Researcher: The target is a DUF3850 domain-containing protein from Xenorhabdus, possibly one domain of it: MFDVRLPTQRINTMEINKMTKGTMNTIHNLKIRSVDFNAINGGDKKAEFRINDHEYKKGDFLGLHEIDDNDNFTSDSIFVKVTDVTVIDSDLYPQIGGEFVLLSFELSSMSYVFA

The starting binder is a nanobody: EVQLQASGGGFVQPGGSLRLSCAASGYTLSNKSIGWFRQAPGKEREFVSAIAGRGGGTTYYADSVKGRFTISRDNSKNTVYLQMNSLRAEDTATYYCAPPGWLFLQNYEEAYNYWGQGTQVTVSS

Backbone model:
């Protein structure tokens, strides 16, 4: 994934400011542990299972902000673009306490400036 | 733990120059993305510039500073710099350095104090 050096890595700085104000695509900011962070950043992991506590939609972004073993944010973040949302609830799995989503995604070129 | 300190601010006349420094102790900057941000009173913190830690150190600039500001990294001093030329009154702000992803952590109270004090830049005649 990091071997991509072509113009797709360019990020419009106006887009960065718009993203922090929520005026473009929705960004869902989530904590992620280093093992999963590295797997996603390396291209091996392309989905996340999460509590359905946001209004996740195809085309939204996840801002995945790495936390260490002491639950402190590190300097590293990656951004992925959601390509699919599968809702998982008690209708399908009666023993599952709550509503969850399987979020399928791909790395965004925005990740380059944040990782 | 990430601890970044911005310094080098001051008072300067329009058209003048300043160089800000972002230094860390106990934290190596050579492979880290580092951003400069600024906040004027009553305004939101805004992106100024960033240097990527990976991919050869690609640099990014807000349109308002492009051509006037230059971000750079000196690995031997474990420091990132922001050279600010042709300063204008609208550049007056407190300047901060941080990993760029921290801009998105406003919903996490534990990250509120990560940003530190910043360094004041005042451009006035």
């Amino acid at each position: 994934m990091f071997d991509v050096r072509l113009p797709t890595q360019r990020i419009n700085t106006m887009e960065i400011n718009k993203m922090t104000k929520g005026t473009m695509n929705t960004i869902h900011n989530l904590k992620i542990r280093s093992v999963d962070f590295n797997a996603i950043n390396g291209g091996d992991k392309k989905a996340e299972f999460r509590i359905n506590d946001h209004e996740y939609k195809k085309g939204d972004f996840l801002g995945l902000h790495e936390i260490d073993d002491n639950d402190n944010f590190t300097s590293d973040s990656i951004f992925v673009k959601v390509t699919d949302v599968t809702v998982i609830d008690s209708d399908l799995y009666p023993q599952i306490g709550g509503e969850f989503v399987l979020l399928s995604f791909e790395l965004s070129s925005m990740s380059y400036v944040f990782a | 733990e990430v601890q970044l300190q911005a310094s080098g601010g001051g008072f300067v006349q329009p058209g003048g120059s300043l160089r800000l420094s972002c230094a860390a102790s106990g934290y190596t900057l050579s492979n880290k993305s580092i951003g400069w941000f600024r906040q004027a009173p009553g305004k939101e913190r805004e992106f100024v510039s960033a240097i990527a830690g990976r991919g050869g150190g690609t640099t990014y600039y807000a349109d308002s500073v492009k051509g006037r500001f230059t971000i750079s990294r000196d690995n031997s001093k474990n420091t990132v710099y922001l050279q600010m030329n042709s300063l204008r009154a609208e550049d007056t702000a407190t300047y901060y350095c941080a990993p760029p992803g921290w801009l998105f952590l406003q919903n996490y109270e534990e990250a509120y104090n990560y940003w530190g004090q910043g360094t004041q830049v005042t451009v006035s005649s």

Where does it sit?

Modeller: Every structure and outcome here is a computed prediction, with no assay behind it. Numbering runs sequentially along each chain, without an antibody scheme. The binder's CDR3 loop lies across target Ile27, His65, Phe73 and Phe79. CDR1 and CDR2 meet the target's tail, Tyr112 to Ala115, and CDR1 also reaches target Ser75 and Asp76. Residues are the binder's unless I call them the target's, and the parent is the best design so far.

Researcher: The first round combines P99D, L105H and Y114I in CDR3. What happens?

Modeller: Pro99 rests on target Ser75, Leu105 on target His65 and Phe73, and Tyr114 on that same phenylalanine, hydrogen bonding to its backbone. Computed binding goes down sharply. No reliable pose emerges, and the three swaps can't be separated.

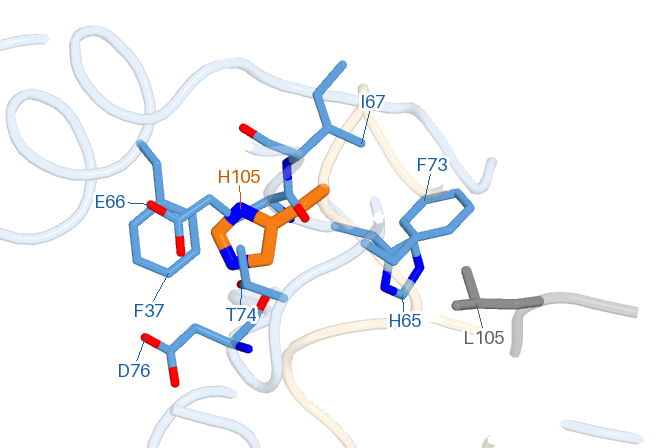
L105H near target His65 and Phe73, with the old side chain gray, the new one orange and target residues blue. These views use one predicted model apiece and draw its polar contacts as dashes; the discussion ignores those that don't recur across predictions.

Researcher: And L105H alone, giving up the leucine between those two target rings?

Modeller: It is strongly disfavored by the calculation, again without a dependable pose. Histidine is flatter and more polar, so it probably fits that greasy spot poorly.

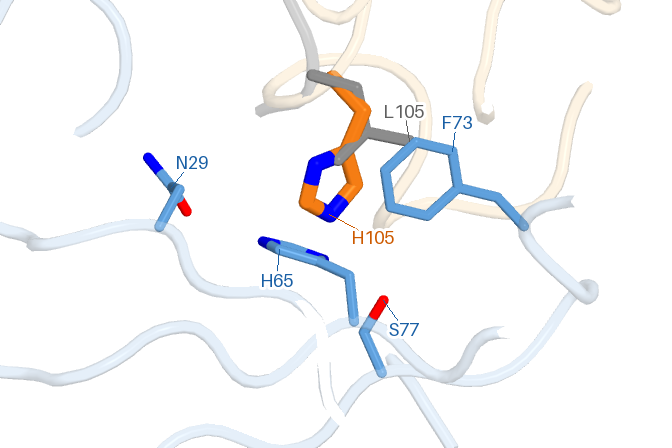
L105H beside target Asn29, His65 and Phe73.

Researcher: What about S33P, P100L and Y108E?

Modeller: Ser33 in CDR1 hydrogen bonds to the backbone of target Val113 and Ala115. In CDR3, Pro100 touches target Phe114, while Tyr108 lies against target Lys31 and Phe73 and bonds to the target's Asn29 backbone. The set is expected to hurt badly, and the binder finds no settled position. Losing the tyrosine ring may contribute.

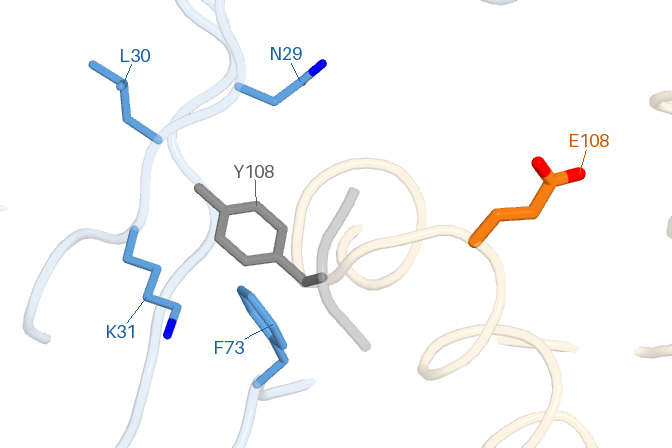
Y108E with target Asn29, Lys31 and Phe73.

Researcher: Next are G55L, P99N and F104L.

Modeller: Gly55 in CDR2 makes a backbone hydrogen bond to target Tyr112, and Pro99 touches target Ser75. Phe104 in CDR3 sits among target Met19, Ile27, Phe79 and Phe114. Computed binding goes down, and the pose is uncertain. Leucine may underfill that hydrophobic pocket, though it isn't tested alone.

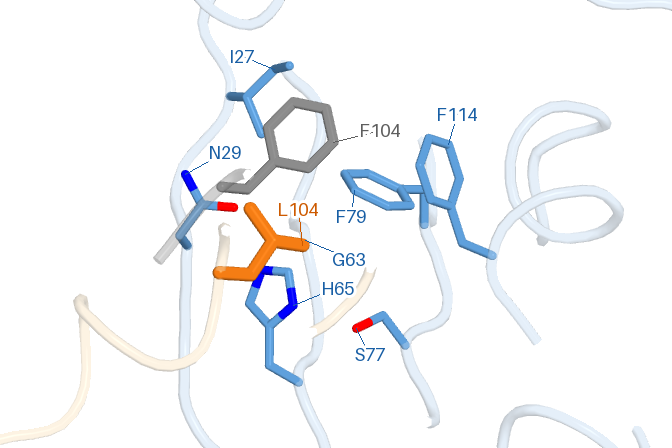
F104L among target Ile27, Phe79 and Phe114.

Researcher: How do S33P, P100M and Y112R fare?

Modeller: Ser33 bonds to the target's tail and Pro100 touches target Phe114, while the binder's Tyr112 in CDR3 has no lasting contact. The calculation favors this trio, which becomes the parent. The pose shifts: Pro33 lies against target Val113 to Ala115, and Met100 meets target Phe114. Arg112 bonds through backbone to target Gln9, despite sitting near the like-charged target Arg5. Framework Glu44 gains a salt bridge to target Arg10 and a hydrogen bond to target Asn12. The broader footprint may explain the gain, but no single swap can claim it.

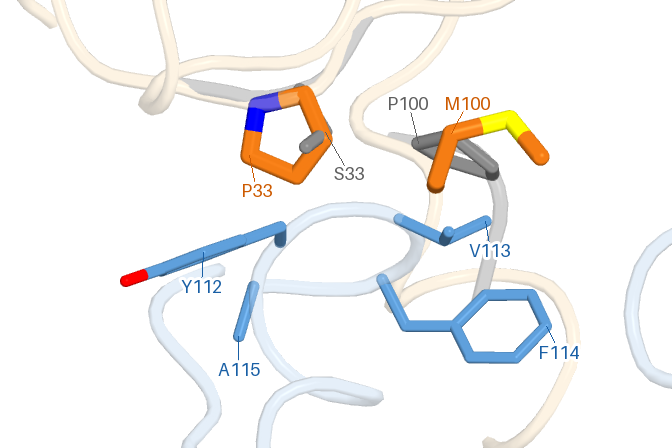
S33P and P100M against target Tyr112 to Ala115.

Researcher: From there, P33F, L103Y and Y108N?

Modeller: Pro33 lies on the target's tail, Leu103 in CDR3 on target Ile11, Ile16 and Phe114, and Tyr108 on target Lys31 and Phe73. Computed binding goes down steeply. In a shifted pose, Phe33 reaches target Phe79, Met110 and Phe114, but Tyr103 only grazes target Met19 and Asn108 hardly meets target Phe73. Glu44 loses its partners too. The new packing apparently can't repay those losses.

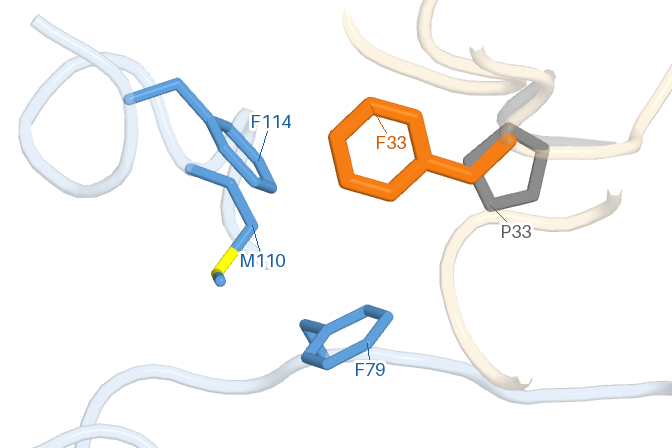
P33F with target Phe79, Met110 and Phe114.

Researcher: What do L29I, P33S and G55L do?

Modeller: Pro33 packs against the tail, while neither Leu29 in CDR1 nor Gly55 holds a contact in this parent. Together they are expected to help, and all three carry forward. Ser33 regains its hydrogen bonds to the backbone of target Val113 and Ala115, Leu55 packs against target Tyr112, and Ile29 stays clear of the target. Arg112 loses its bond to target Gln9. A better grip on the tail is the likely reason.

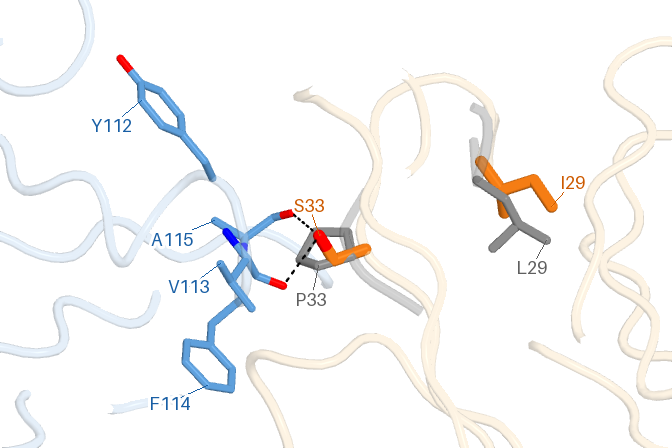
P33S and L29I, shown with target Tyr112 to Ala115.

Researcher: Then A52G, F104Y and L105I?

Modeller: Ala52 in CDR2 just brushes target Tyr112. Phe104 is now surrounded by target Met24, Ile27, His65, Phe79 and Phe114, and Leu105 still meets target His65 and Phe73. The calculation heavily disfavors the set and yields no trustworthy pose. Burying a tyrosine hydroxyl could be costly, as could isoleucine's different branching.

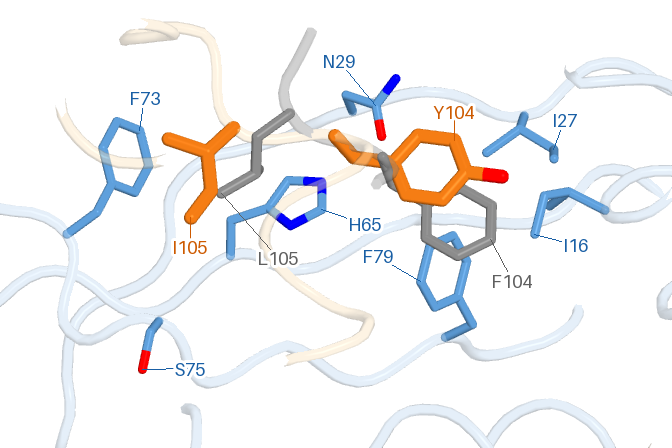
F104Y and L105I near target Ile27, His65, Phe73 and Phe79.

Researcher: How about S33I, L55Y and E109R?

Modeller: Ser33 bonds to the tail, Leu55 touches target Tyr112, and Glu109 in CDR3 has no stable partner. Computed binding goes far down, with no clear placement. Isoleucine lacks serine's hydroxyl and may crowd the tail, but the other swaps could matter too.

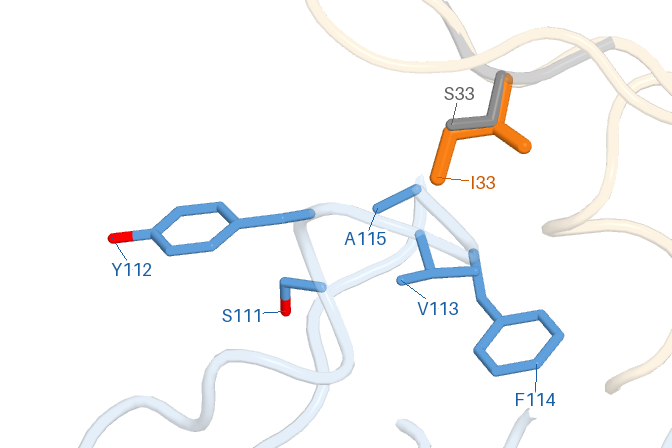
S33I beside target Tyr112 to Ala115.

Researcher: And Y27A, A52R and F104Y?

Modeller: Tyr27 in CDR1 leans on target Ser75, Ala52 skims target Tyr112, and Phe104 fills its pocket. These are expected to hurt greatly, and the pose is unresolved. Tyr104 is suspect again, although removing a ring and adding a bulky charge offer other explanations.

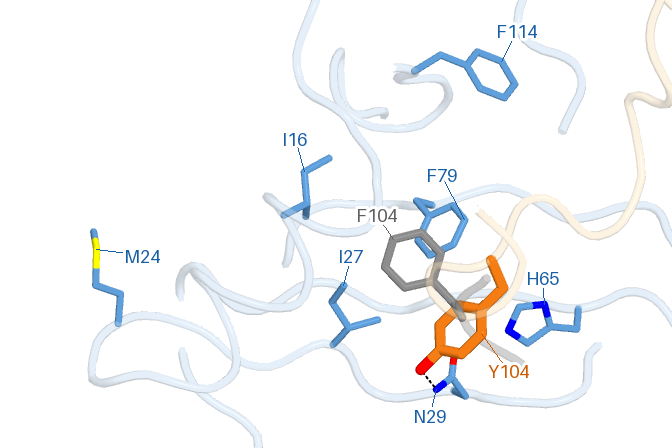
F104Y among target Met24, Ile27, Phe79 and Phe114.

Researcher: What does S33D do alone?

Modeller: It replaces the serine that bonds to target Val113 and Ala115 and touches target Phe114. Computed binding is essentially unchanged, so the parent stays. The pose shifts, and Asp33 hydrogen bonds to target Ser109, Met110 and Tyr112, while Tyr27 moves from target Ser75 to target Asp76. One polar network seems to substitute for another.

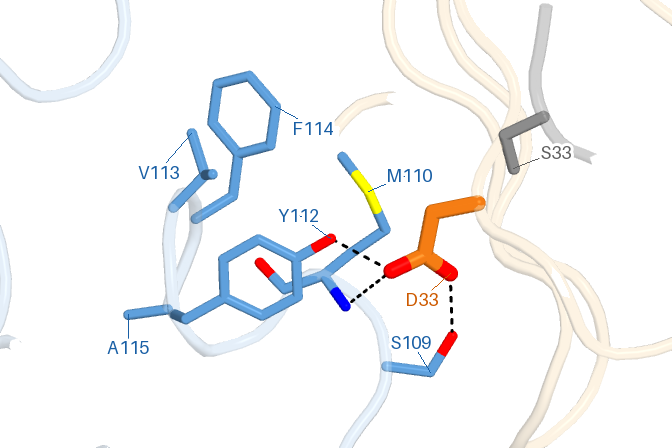
S33D with target Ser109, Met110 and Tyr112 to Ala115.

Researcher: Next come A52G, M100L and E110R.

Modeller: Ala52 lightly touches target Tyr112 and Met100 rests on target Phe114. Glu110 in CDR3 forms a salt bridge with target Lys31 and contacts target Phe73. The combination is strongly disfavored by the calculation, leaving no credible pose. Arginine would face a positive lysine, which plausibly contributes.

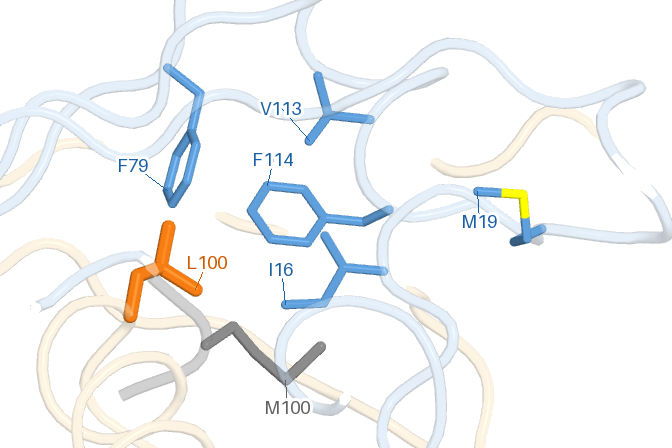
M100L near target Met19, Val113 and Phe114.

Researcher: What of P99E, F104Y and L105M?

Modeller: Pro99 touches target Ser75, and Phe104 and Leu105 cover the patch around target His65. Computed binding goes down a long way, and no pose is convincing. Freeing the proline may loosen the loop just as both hydrophobic neighbours change shape.

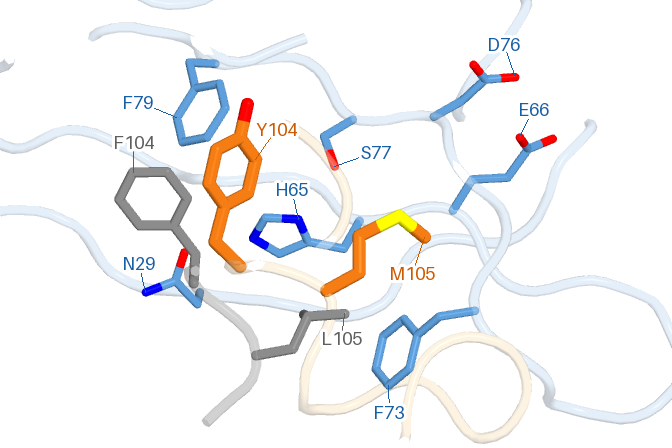
F104Y and L105M near target His65, Phe73 and Phe79.

Researcher: And P99S, F104M and Y108G?

Modeller: Those replace the proline on target Ser75, the phenylalanine in the pocket, and the tyrosine on target Lys31 and Phe73. The calculation disfavors them by a wide margin and cannot place the binder reliably. Two aromatic rings vanish, probably taking much of the packing with them.

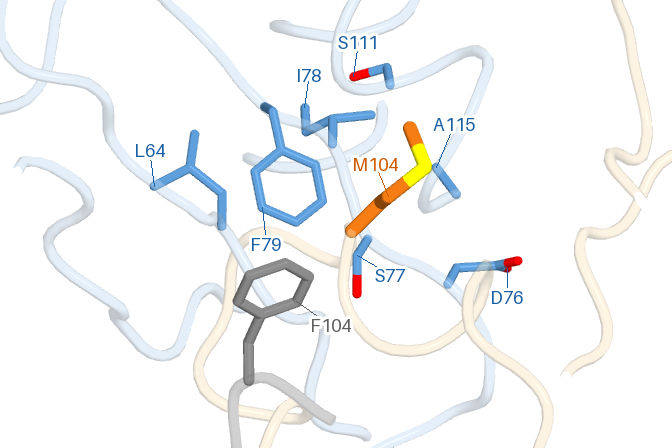
F104M with target Ser77, Ile78 and Phe79.

Researcher: What about Y114L by itself?

Modeller: Tyr114 packs against target Phe73 and hydrogen bonds to its backbone. With leucine, computed binding goes up, making this the new parent. Yet Leu114 keeps no regular contact, Val2 leaves target Ser75, and Phe104 leaves target His65. The contacts don't explain the gain.

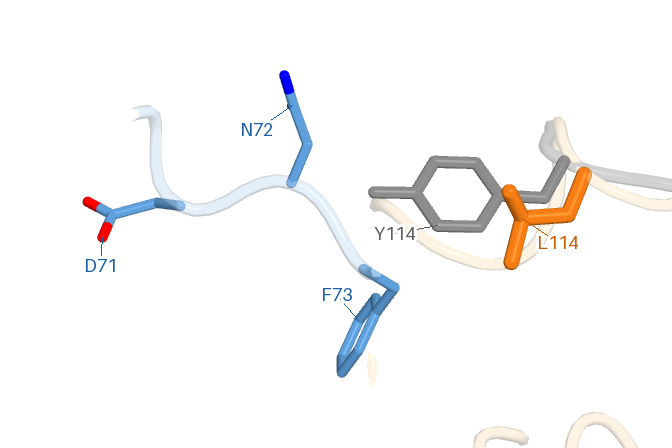
Y114L near target Asp71, Asn72 and Phe73.

Researcher: And F104M alone?

Modeller: Phe104 sits against target Met24, Ile27, Phe79 and Phe114. The swap is expected to hurt severely, and no firm pose remains. Methionine is hydrophobic too, so the pocket probably needs the ring's rigid, flat shape.

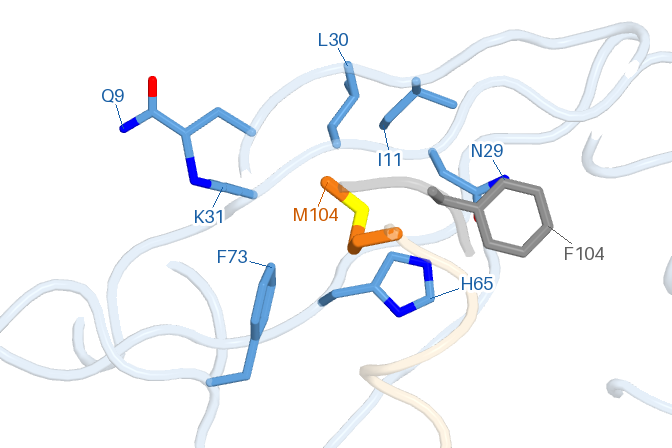
F104M with target Asn29, Lys31, His65 and Phe73.

Researcher: How do S33L, L105I and E110W fare?

Modeller: Ser33 now bonds to the backbone of target Tyr112, Val113 and Ala115. Leu105 meets target His65 and Phe73, and Glu110 pairs with target Lys31. Computed binding goes down markedly, with no assured pose. Losing both the hydroxyl's bonds and the salt bridge is a likely cause.

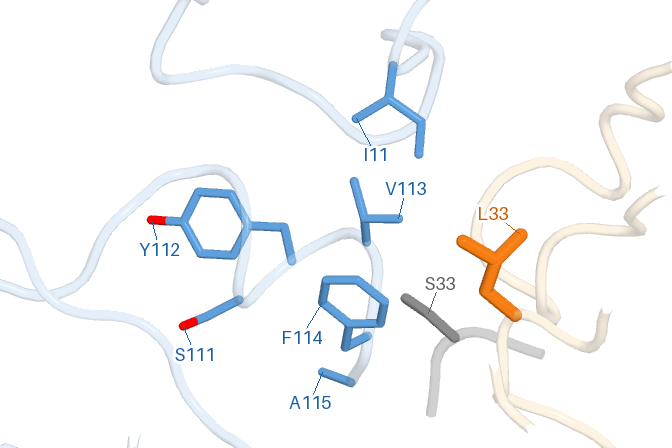
S33L beside target Tyr112 to Ala115.

Researcher: Which design comes out best overall?

Modeller: The one carrying L29I, G55L, P100M, Y112R and Y114L, with Ser33 restored: EVQLQASGGGFVQPGGSLRLSCAASGYTISNKSIGWFRQAPGKEREFVSAIAGRLGGTTYYADSVKGRFTISRDNSKNTVYLQMNSLRAEDTATYYCAPMGWLFLQNYEEARNLWGQGTQVTVSS

Its computed binding is far above the start's, and its interface is predicted with confidence.

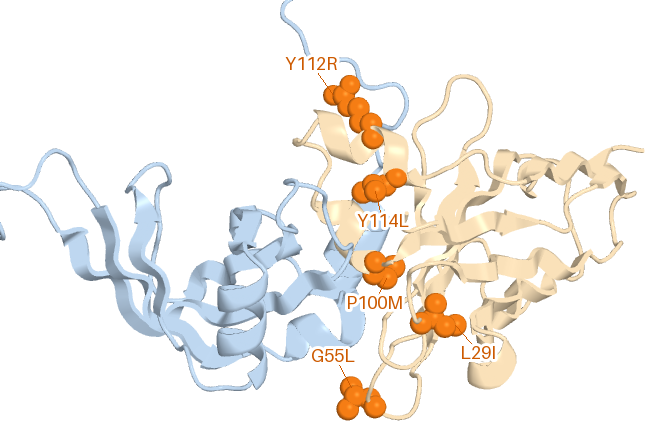
The whole final complex, target pale blue and binder pale orange, with side chains that differ from the start as orange spheres.

Researcher: So what does this target want from a binder?

Modeller: The predictions favor a hydrophobic CDR3 core, with phenylalanine at 104 in the pocket by target Ile27 and Phe79, and leucine at 105 against target His65 and Phe73. Single swaps support both, disfavoring methionine at 104 and histidine at 105. Evidence from combined swaps, which is weaker, supports keeping Pro99, Leu103, Tyr108 and the negative Glu110 facing target Lys31.

At the target's tail, the predictions favor a small residue at 33. Serine bonds to the backbone, aspartate does about as well, and proline is tolerated, whereas larger hydrophobic residues appear only in disfavored sets. Leu55 and Met100 add packing on target Tyr112 and Phe114, though neither is tested alone. Framework Glu44 extends the interface to target Arg10, and leucine is favored over tyrosine at the binder's 114 despite making no steady contact.

By these predictions, avoid reshaping the side chains at 104 and 105 or making them polar, and be wary of bulk at 33, a lost ring at 108 or a positive charge at 110.